Interviewer: The target is the CRISPR system Cms protein Csm2 from Deinococci, or possibly one domain of it: MKEYFQDAAKGLLKPHLFDEEAQRDAKKLLSAQVTRVQVRRYFGEVRALQARFHSEKSRSGAEAFARIQPYLGLLKAKAHYGRRNNSKTNDMVTFSEFMNQCIDGVHDDKGFEAMVKYLEAVVAYFMPEAKEGR

The starting design is an 86-residue minibinder: MSEFARALEEGDDFGAMAALADLAFEAAENISDEEIEAFLAVLRRIELSGRISEESMQELREIFRDEPRAQEVLEEAFEVYRERNQ

Modelled complex:
Amino acid sequence: MKEYFQDAAKGLLKPHLFDEEAQRDAKKLLSAQVTRVQVRRYFGEVRALQARFHSEKSRSGAEAFARIQPYLGLLKAKAHYGRRNNSKTNDMVTFSEFMNQCIDGVHDDKGFEAMVKYLEAVVAYFMPEAKEGR
Amino acid sequence: MSEFARALEEGDDFGAMAALADLAFEAAENISDEEIEAFLAVLRRIELSGRISEESMQELREIFRDEPRAQEVLEEAFEVYRERNQ
């Protein structure tokens, strides 16, 4: 499970979340040969979920996270089944495990926003060195 | 032909489940939280059993009964499924 907060009750993020930790995860994805196409597709869907969350927050306020929580399950499923050739290659296992750890660390609104920011940081370190893929 | 129906026609079970996850994500605003959980349970059952059963196809139809785009995809896929399992 990914930890985002030094102090979750205060919403205090870990001090090196967006540099050292994000670089470490980006290197894991690079080493596993995860491609730009794979990450770009999935991140677009995370951004779509973030947009739904912000819309739900305008309507439902305190219930907004509960309304998107099942969609987090769908995101994990998309990572798990998104491989080609019906095999569990190292890149898809690594990417699925990374996404599972990130999503499993999300328990509320602050956690969801932290995860999106963390993913943005990981992508920023990942994209310049990654293969395009197909 | 939808990606789901194509995967079924080709016998690509993981491709079929990937297409189903995409379909569910697109339809999720029009189905209940309970239906999303039921959908995830269907995917888990398919993965554990290693096949897509007629029971699973019927459960998917029921889950998406109030979502017209998903209904259209599932009805097309149901025809492909039956042709392959004759």

How does it sit?

Designer: Mainly through its second and third helices. Binder Phe25, Ile36, Phe39 and Leu40 gather around target Leu74, while Phe14, Met17, Ala18, Leu43 and Glu47 meet target Tyr81. Binder Asp22 forms a salt bridge with target Lys78. All structures and outcomes here are computed predictions, unverified by measurement.

Interviewer: Each step modifies the parent, the best design so far. Which binds more tightly, the M17I, D22P, F39V variant or the parent?

Designer: The parent, by prediction. Binder Met17 lies against target Tyr81, Asp22 pairs with Lys78, and Phe39 covers Leu74. The variant has no reliable pose. Proline removes the charge and may distort helix 2, but the three effects cannot be separated.

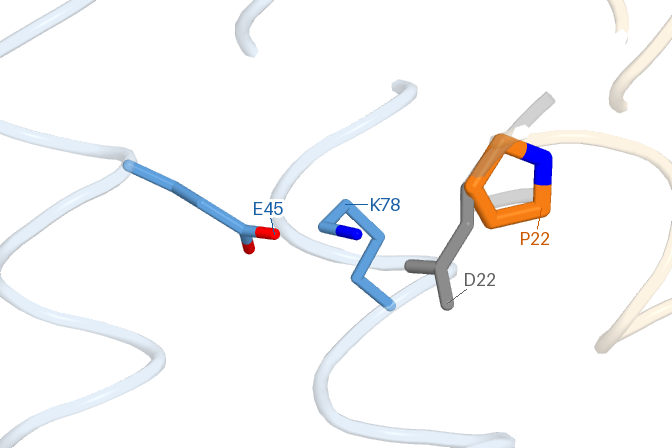
D22P on the parent's pose near target Glu45 and Lys78, with the old side chain gray, the new orange and target residues blue. Dashes in these pictures mark polar contacts in a single prediction; the text follows the consensus of the predictions, so the two can differ.

Interviewer: Are A21G, E37D and F39W worth making?

Designer: Probably not; binding is predicted to fall. Binder Ala21 touches target Lys78, Glu37 grazes Pro70, and Phe39 meets Leu74. The variant cannot be placed confidently. Glycine could loosen helix 2, or tryptophan could crowd Leu74.

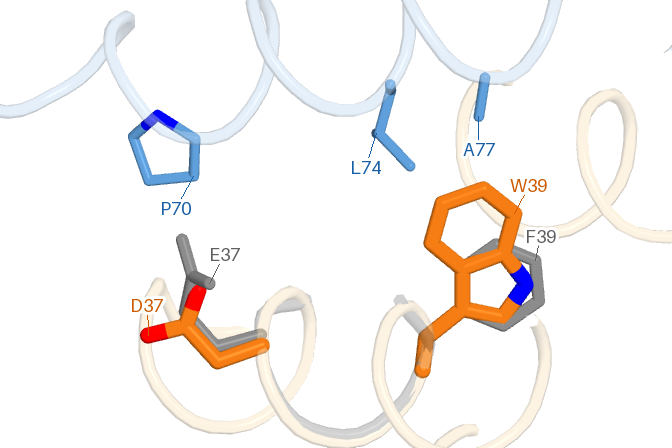
F39W and E37D on the parent's pose, near target Pro70, Leu74 and Ala77.

Interviewer: True or false: D12S, L40P and E47L would cost binding.

Designer: True, a loss is predicted, with no dependable pose. Binder Asp12, in a loop, has no steady contact. Leu40 rests on target Gly73 and Leu74, and Glu47 hydrogen-bonds to His80 and Tyr81. Leucine's side chain cannot make those bonds, and proline may kink helix 3.

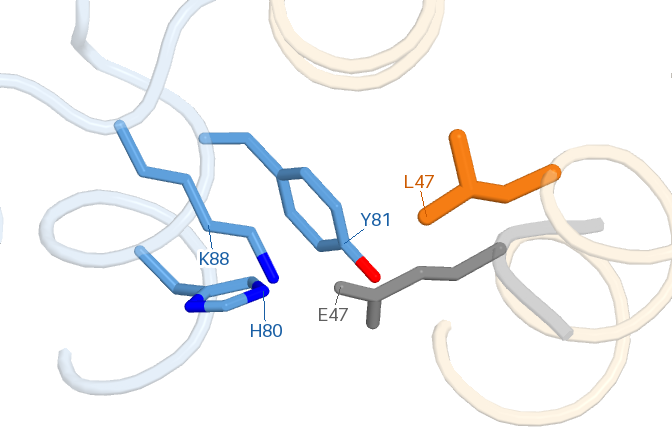
E47L on the parent's pose, near target His80, Tyr81 and Lys88.

Interviewer: Compare A24I with the parent. Which binds better?

Designer: The parent is expected to. Binder Ala24, in helix 2, only brushes target Leu74, and with isoleucine the pose becomes uncertain. It may be too bulky for that gap.

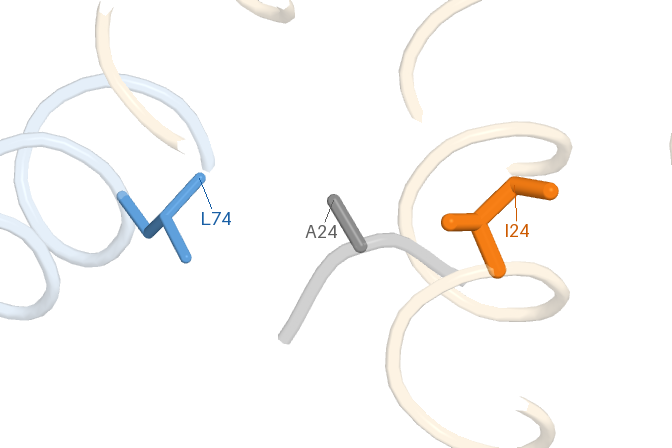
A24I on the parent's pose, beside target Leu74.

Interviewer: What about D33P? Worth it?

Designer: Probably, yes. A large gain is predicted, making this the parent. Binder Asp33 touches target Pro70; proline reaches Arg67 too. At the start of helix 3, its ring may steady the backbone while offering a nonpolar surface. Binder Phe14 also gains contact with target His80, Arg84 and Asn85, although Glu29 loses a backbone hydrogen bond to Tyr71.

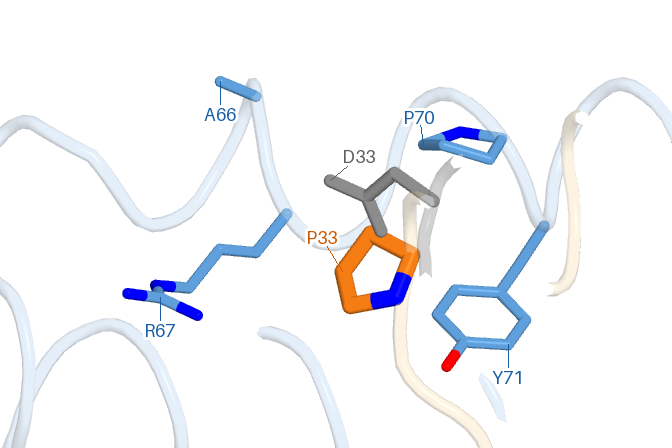
D33P with target Arg67, Pro70 and Tyr71.

Interviewer: True or false: F14L would weaken binding.

Designer: True, according to the model. Binder Phe14, in helix 2, spans target His80, Tyr81, Arg84 and Asn85; leucine merely skims Tyr81 and Arg84. Binder Pro33 also loses target Arg67, and Glu37 loses Pro70, so the cost may extend beyond the replaced ring.

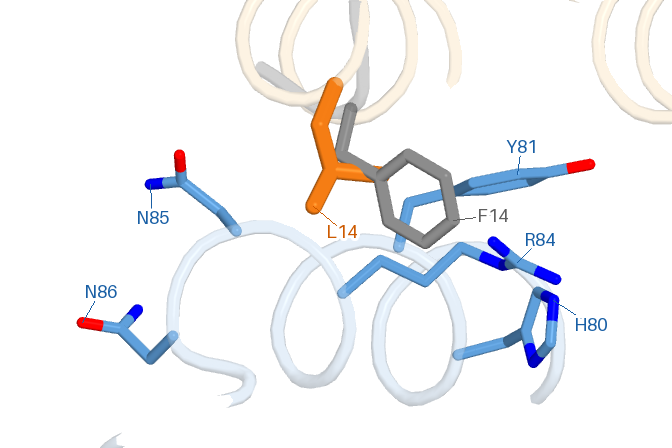
F14L with target His80, Tyr81, Arg84 and Asn85.

Interviewer: Which holds the target more tightly, the parent or the F14E, F25W, I31V variant?

Designer: The variant is predicted to, and becomes the parent. Binder Trp25 meets the same target residues as phenylalanine, Glu45, Leu74, Leu75 and Lys78, perhaps covering them more fully. Loop residue Val31 keeps the backbone hydrogen bond to target Tyr71. Glu14 retains only Arg84, whose charge may suit it. No single replacement can take the credit, but a ring at 14 appears dispensable.

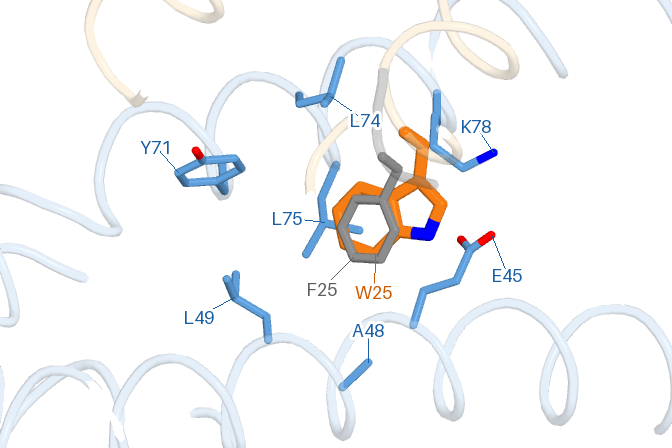
F25W with target Glu45, Leu74, Leu75 and Lys78.

Interviewer: Is A24E worth trying?

Designer: Probably not; predicted binding drops sharply, and no convincing pose remains. Binder Ala24 now rests against target Leu74. Burying a carboxylate against that hydrocarbon would likely strip away its water without supplying a partner.

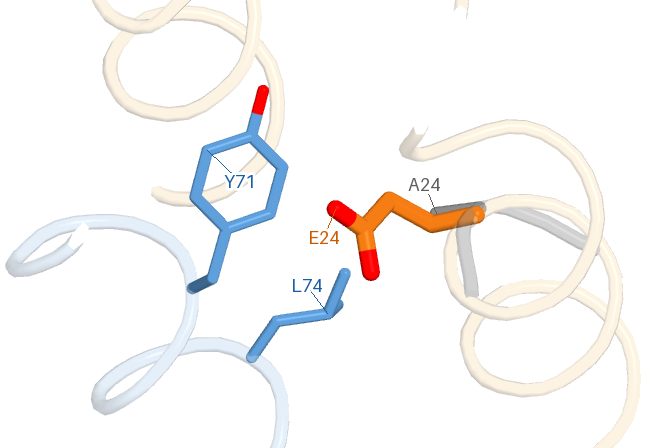
A24E on the parent's pose, near target Tyr71 and Leu74.

Interviewer: True or false: A24G, I36Y and E47V would sacrifice binding.

Designer: True, the predicted loss is large, and the placement is unresolved. Binder Ala24 touches target Leu74, Ile36 fits against Pro70, Tyr71 and Leu74, and Glu47 bonds to His80 and Tyr81. Lost packing at 24, crowding at 36 or missing hydrogen bonds at 47 could each contribute.

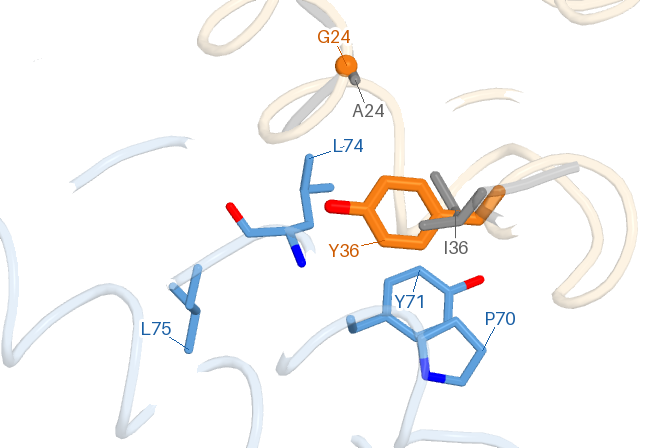
I36Y and A24G on the parent's pose, near target Pro70, Tyr71 and Leu74.

Interviewer: A21L or the parent: which binds more tightly?

Designer: The parent, the model says. Binder Ala21 touches target Lys78, and leucine adds Ala77 and Tyr81, so wider contact is not automatically better. Binder Asp22 also ends up near target Glu45, a possible repulsion. The larger side chain may shift how helix 2 sits.

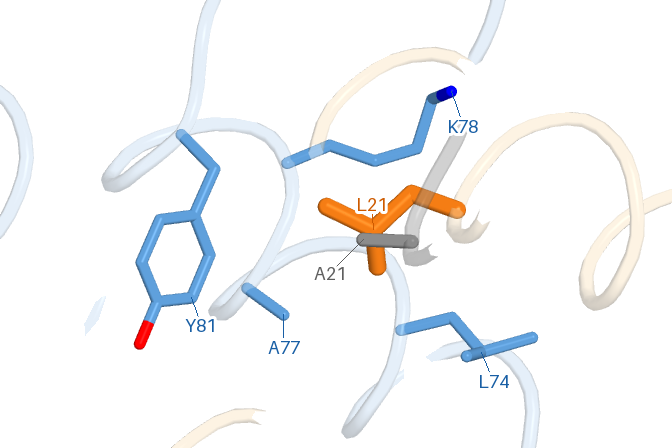
A21L with target Ala77, Lys78 and Tyr81.

Interviewer: Would F39Q be worthwhile?

Designer: Probably not; a steep fall in binding is expected. Binder Phe39 presses on target Leu74 from helix 3, and the glutamine variant finds no trustworthy pose. A polar amide is presumably a poor cover for leucine, and may weaken the binder's own core.

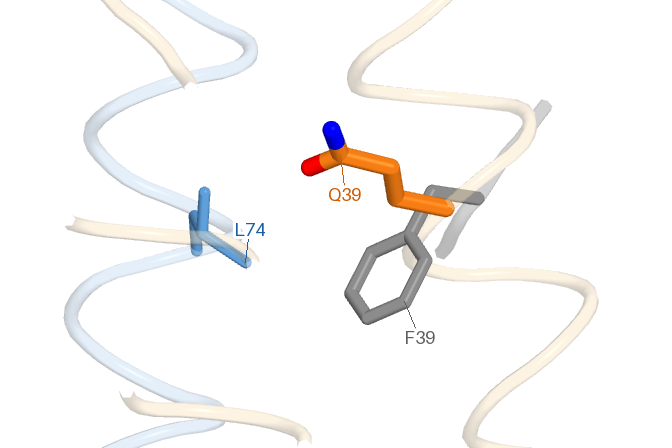
F39Q beside target Leu74.

Interviewer: True or false: A21E, V31L and E47Q would reduce binding.

Designer: True, and heavily, in the prediction. Binder Ala21 touches target Lys78, Val31's backbone bonds to Tyr71, and Glu47 bonds to His80 and Tyr81. Without a credible pose for the variant, the cause is unclear, though glutamate may fit poorly at 21 despite the nearby lysine.

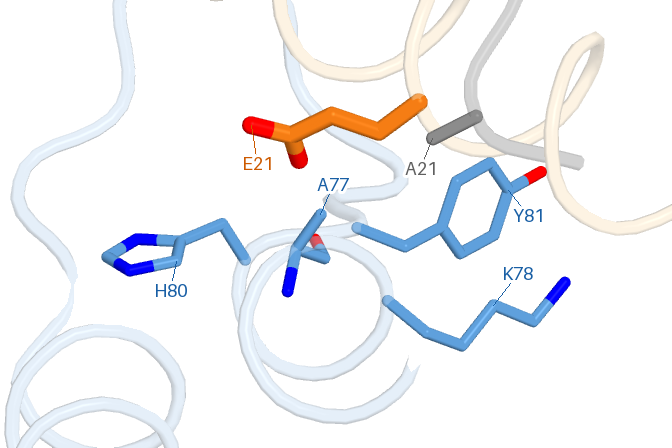
A21E with target Ala77, Lys78, His80 and Tyr81.

Interviewer: Set A18G, A28R and I36V against the parent. Which binds better?

Designer: The variant, by prediction, so all three carry forward. Binder Gly18 keeps little of alanine's contact with target Tyr81. Arg28, in the loop, preserves the backbone bond to Arg52 and the packing on Tyr71. Val36 still meets Pro70, Tyr71 and Leu74. Binder Ala21 gains target Ala77, while Pro33 loses Pro70. These contacts don't clearly explain the gain.

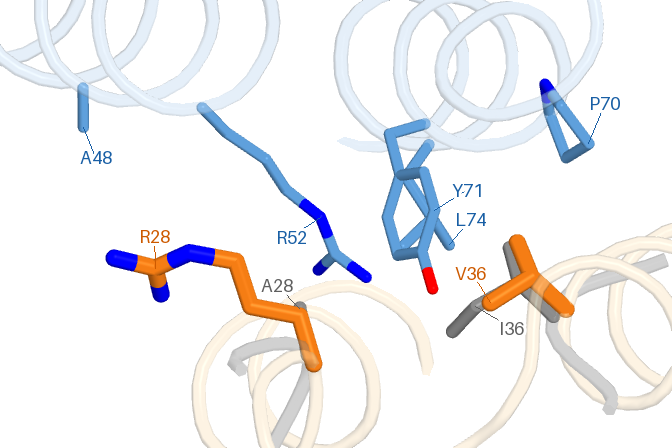
I36V and A28R with target Arg52, Pro70, Tyr71 and Leu74.

Interviewer: Are A21D, D22E and W25I worth it?

Designer: Probably not; much weaker binding is predicted, with no settled pose. In helix 2, binder Ala21 touches target Ala77 and Lys78, Asp22 pairs with Lys78, and Trp25 covers Glu45, Leu74, Leu75 and Lys78. Glu22 keeps the charge, so a buried aspartate or the missing ring seems a likelier cause.

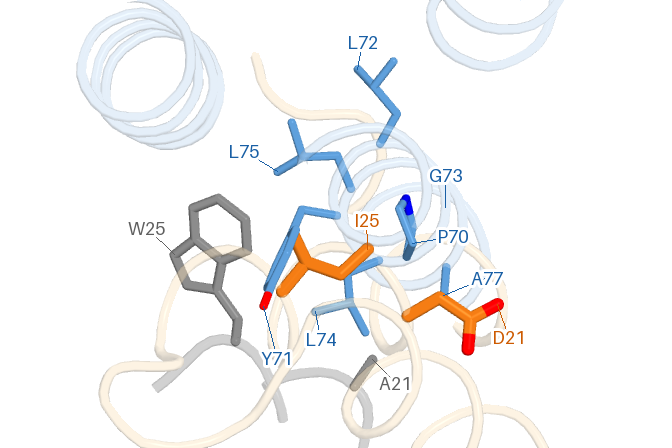
W25I and A21D on the parent's pose, near target Leu74, Leu75 and Ala77.

Interviewer: True or false: A24V, E35Q and E72A would cost binding.

Designer: False; a gain is predicted, and this becomes the parent. Binder Val24 touches target Leu74, as alanine does. Positions 35 and 72, in binder helices 3 and 5, have no steady contact before or after. Binder Pro33 regains target Pro70, while Leu40 loses Leu74. Valine may fill a gap that isoleucine overfills, but those were different parents, and removing two negative charges could also matter.

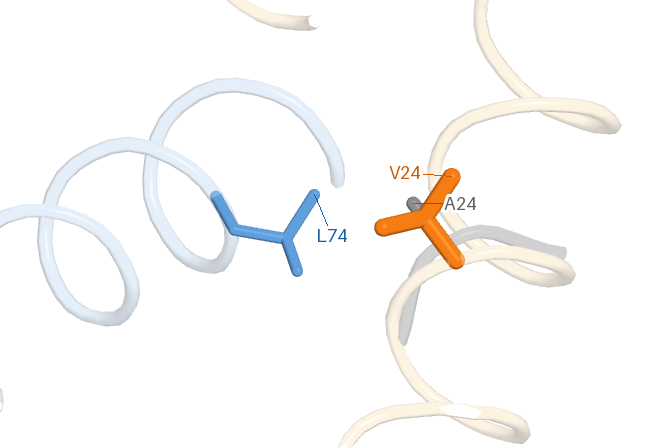
A24V beside target Leu74.

Interviewer: Which binds more tightly, R6S or the parent?

Designer: Neither; they look equivalent in the prediction, so the parent stays. Binder position 6, in helix 1, makes no lasting target contact as arginine or serine, which probably explains the indifference.

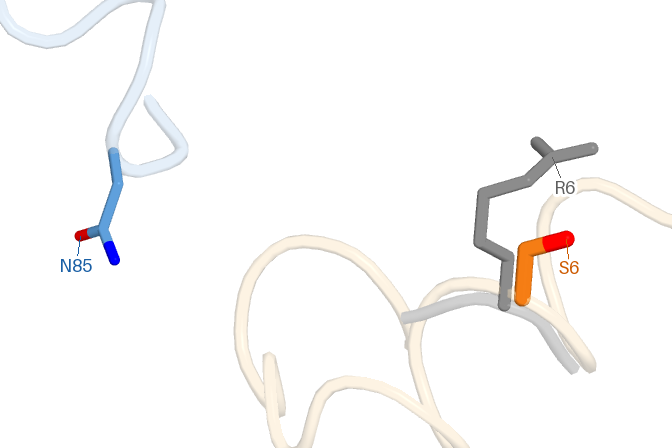
R6S with target Asn85.

Interviewer: And E3D, R6A and W25L? Worth making?

Designer: Probably not; binding is predicted to fall a long way. Binder Leu25 keeps target Leu74, Leu75 and Lys78 but loses tryptophan's contact with Glu45. Position 6 stays off the interface. Asp3, unlike Glu3, forms a salt bridge with target Arg84, and binder Arg28 gains one with Glu45. Those apparently cannot compensate, and losing the broad ring is the likeliest cause.

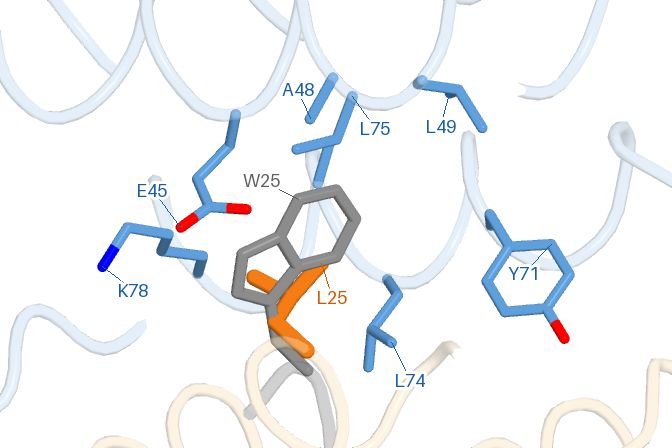
W25L with target Glu45, Leu74, Leu75 and Lys78.

Interviewer: Which design comes out best?

Designer: The one carrying F14E, A18G, A24V, F25W, A28R, I31V, D33P, E35Q, I36V and E72A. It has a confidently modelled interface and is predicted to bind far better than the start.

Its sequence is: MSEFARALEEGDDEGAMGALADLVWEARENVSPEQVEAFLAVLRRIELSGRISEESMQELREIFRDEPRAQAVLEEAFEVYRERNQ

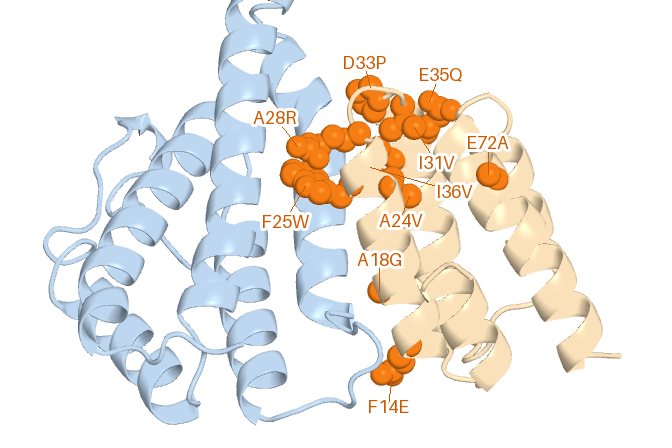
The final complex, with the target pale blue, the binder pale orange and side chains that differ from the start as orange spheres.

Interviewer: So what does this target want from a binder?

Designer: The predictions favor a nonpolar cover over target Leu74: a broad aromatic at binder position 25, phenylalanine at 39, and compact side chains such as valine at 24 and 36. They favor proline at 33, against target Arg67, Pro70 and Tyr71, and alanine at 21, against Lys78.

Around that patch, the best model has binder Asp22 pairing with target Lys78 and Arg84, Met17 and Glu47 engaging Tyr81, and the backbones of 28 and 31 bonding to Arg52 and Tyr71. Several of these positions change only in combination, so their individual needs are less certain.

The predictions argue against charged or polar side chains facing Leu74 and extra bulk at 21. More tentatively, they discourage trading the ring at 25 for an aliphatic side chain, or putting proline in the middle of an interface helix.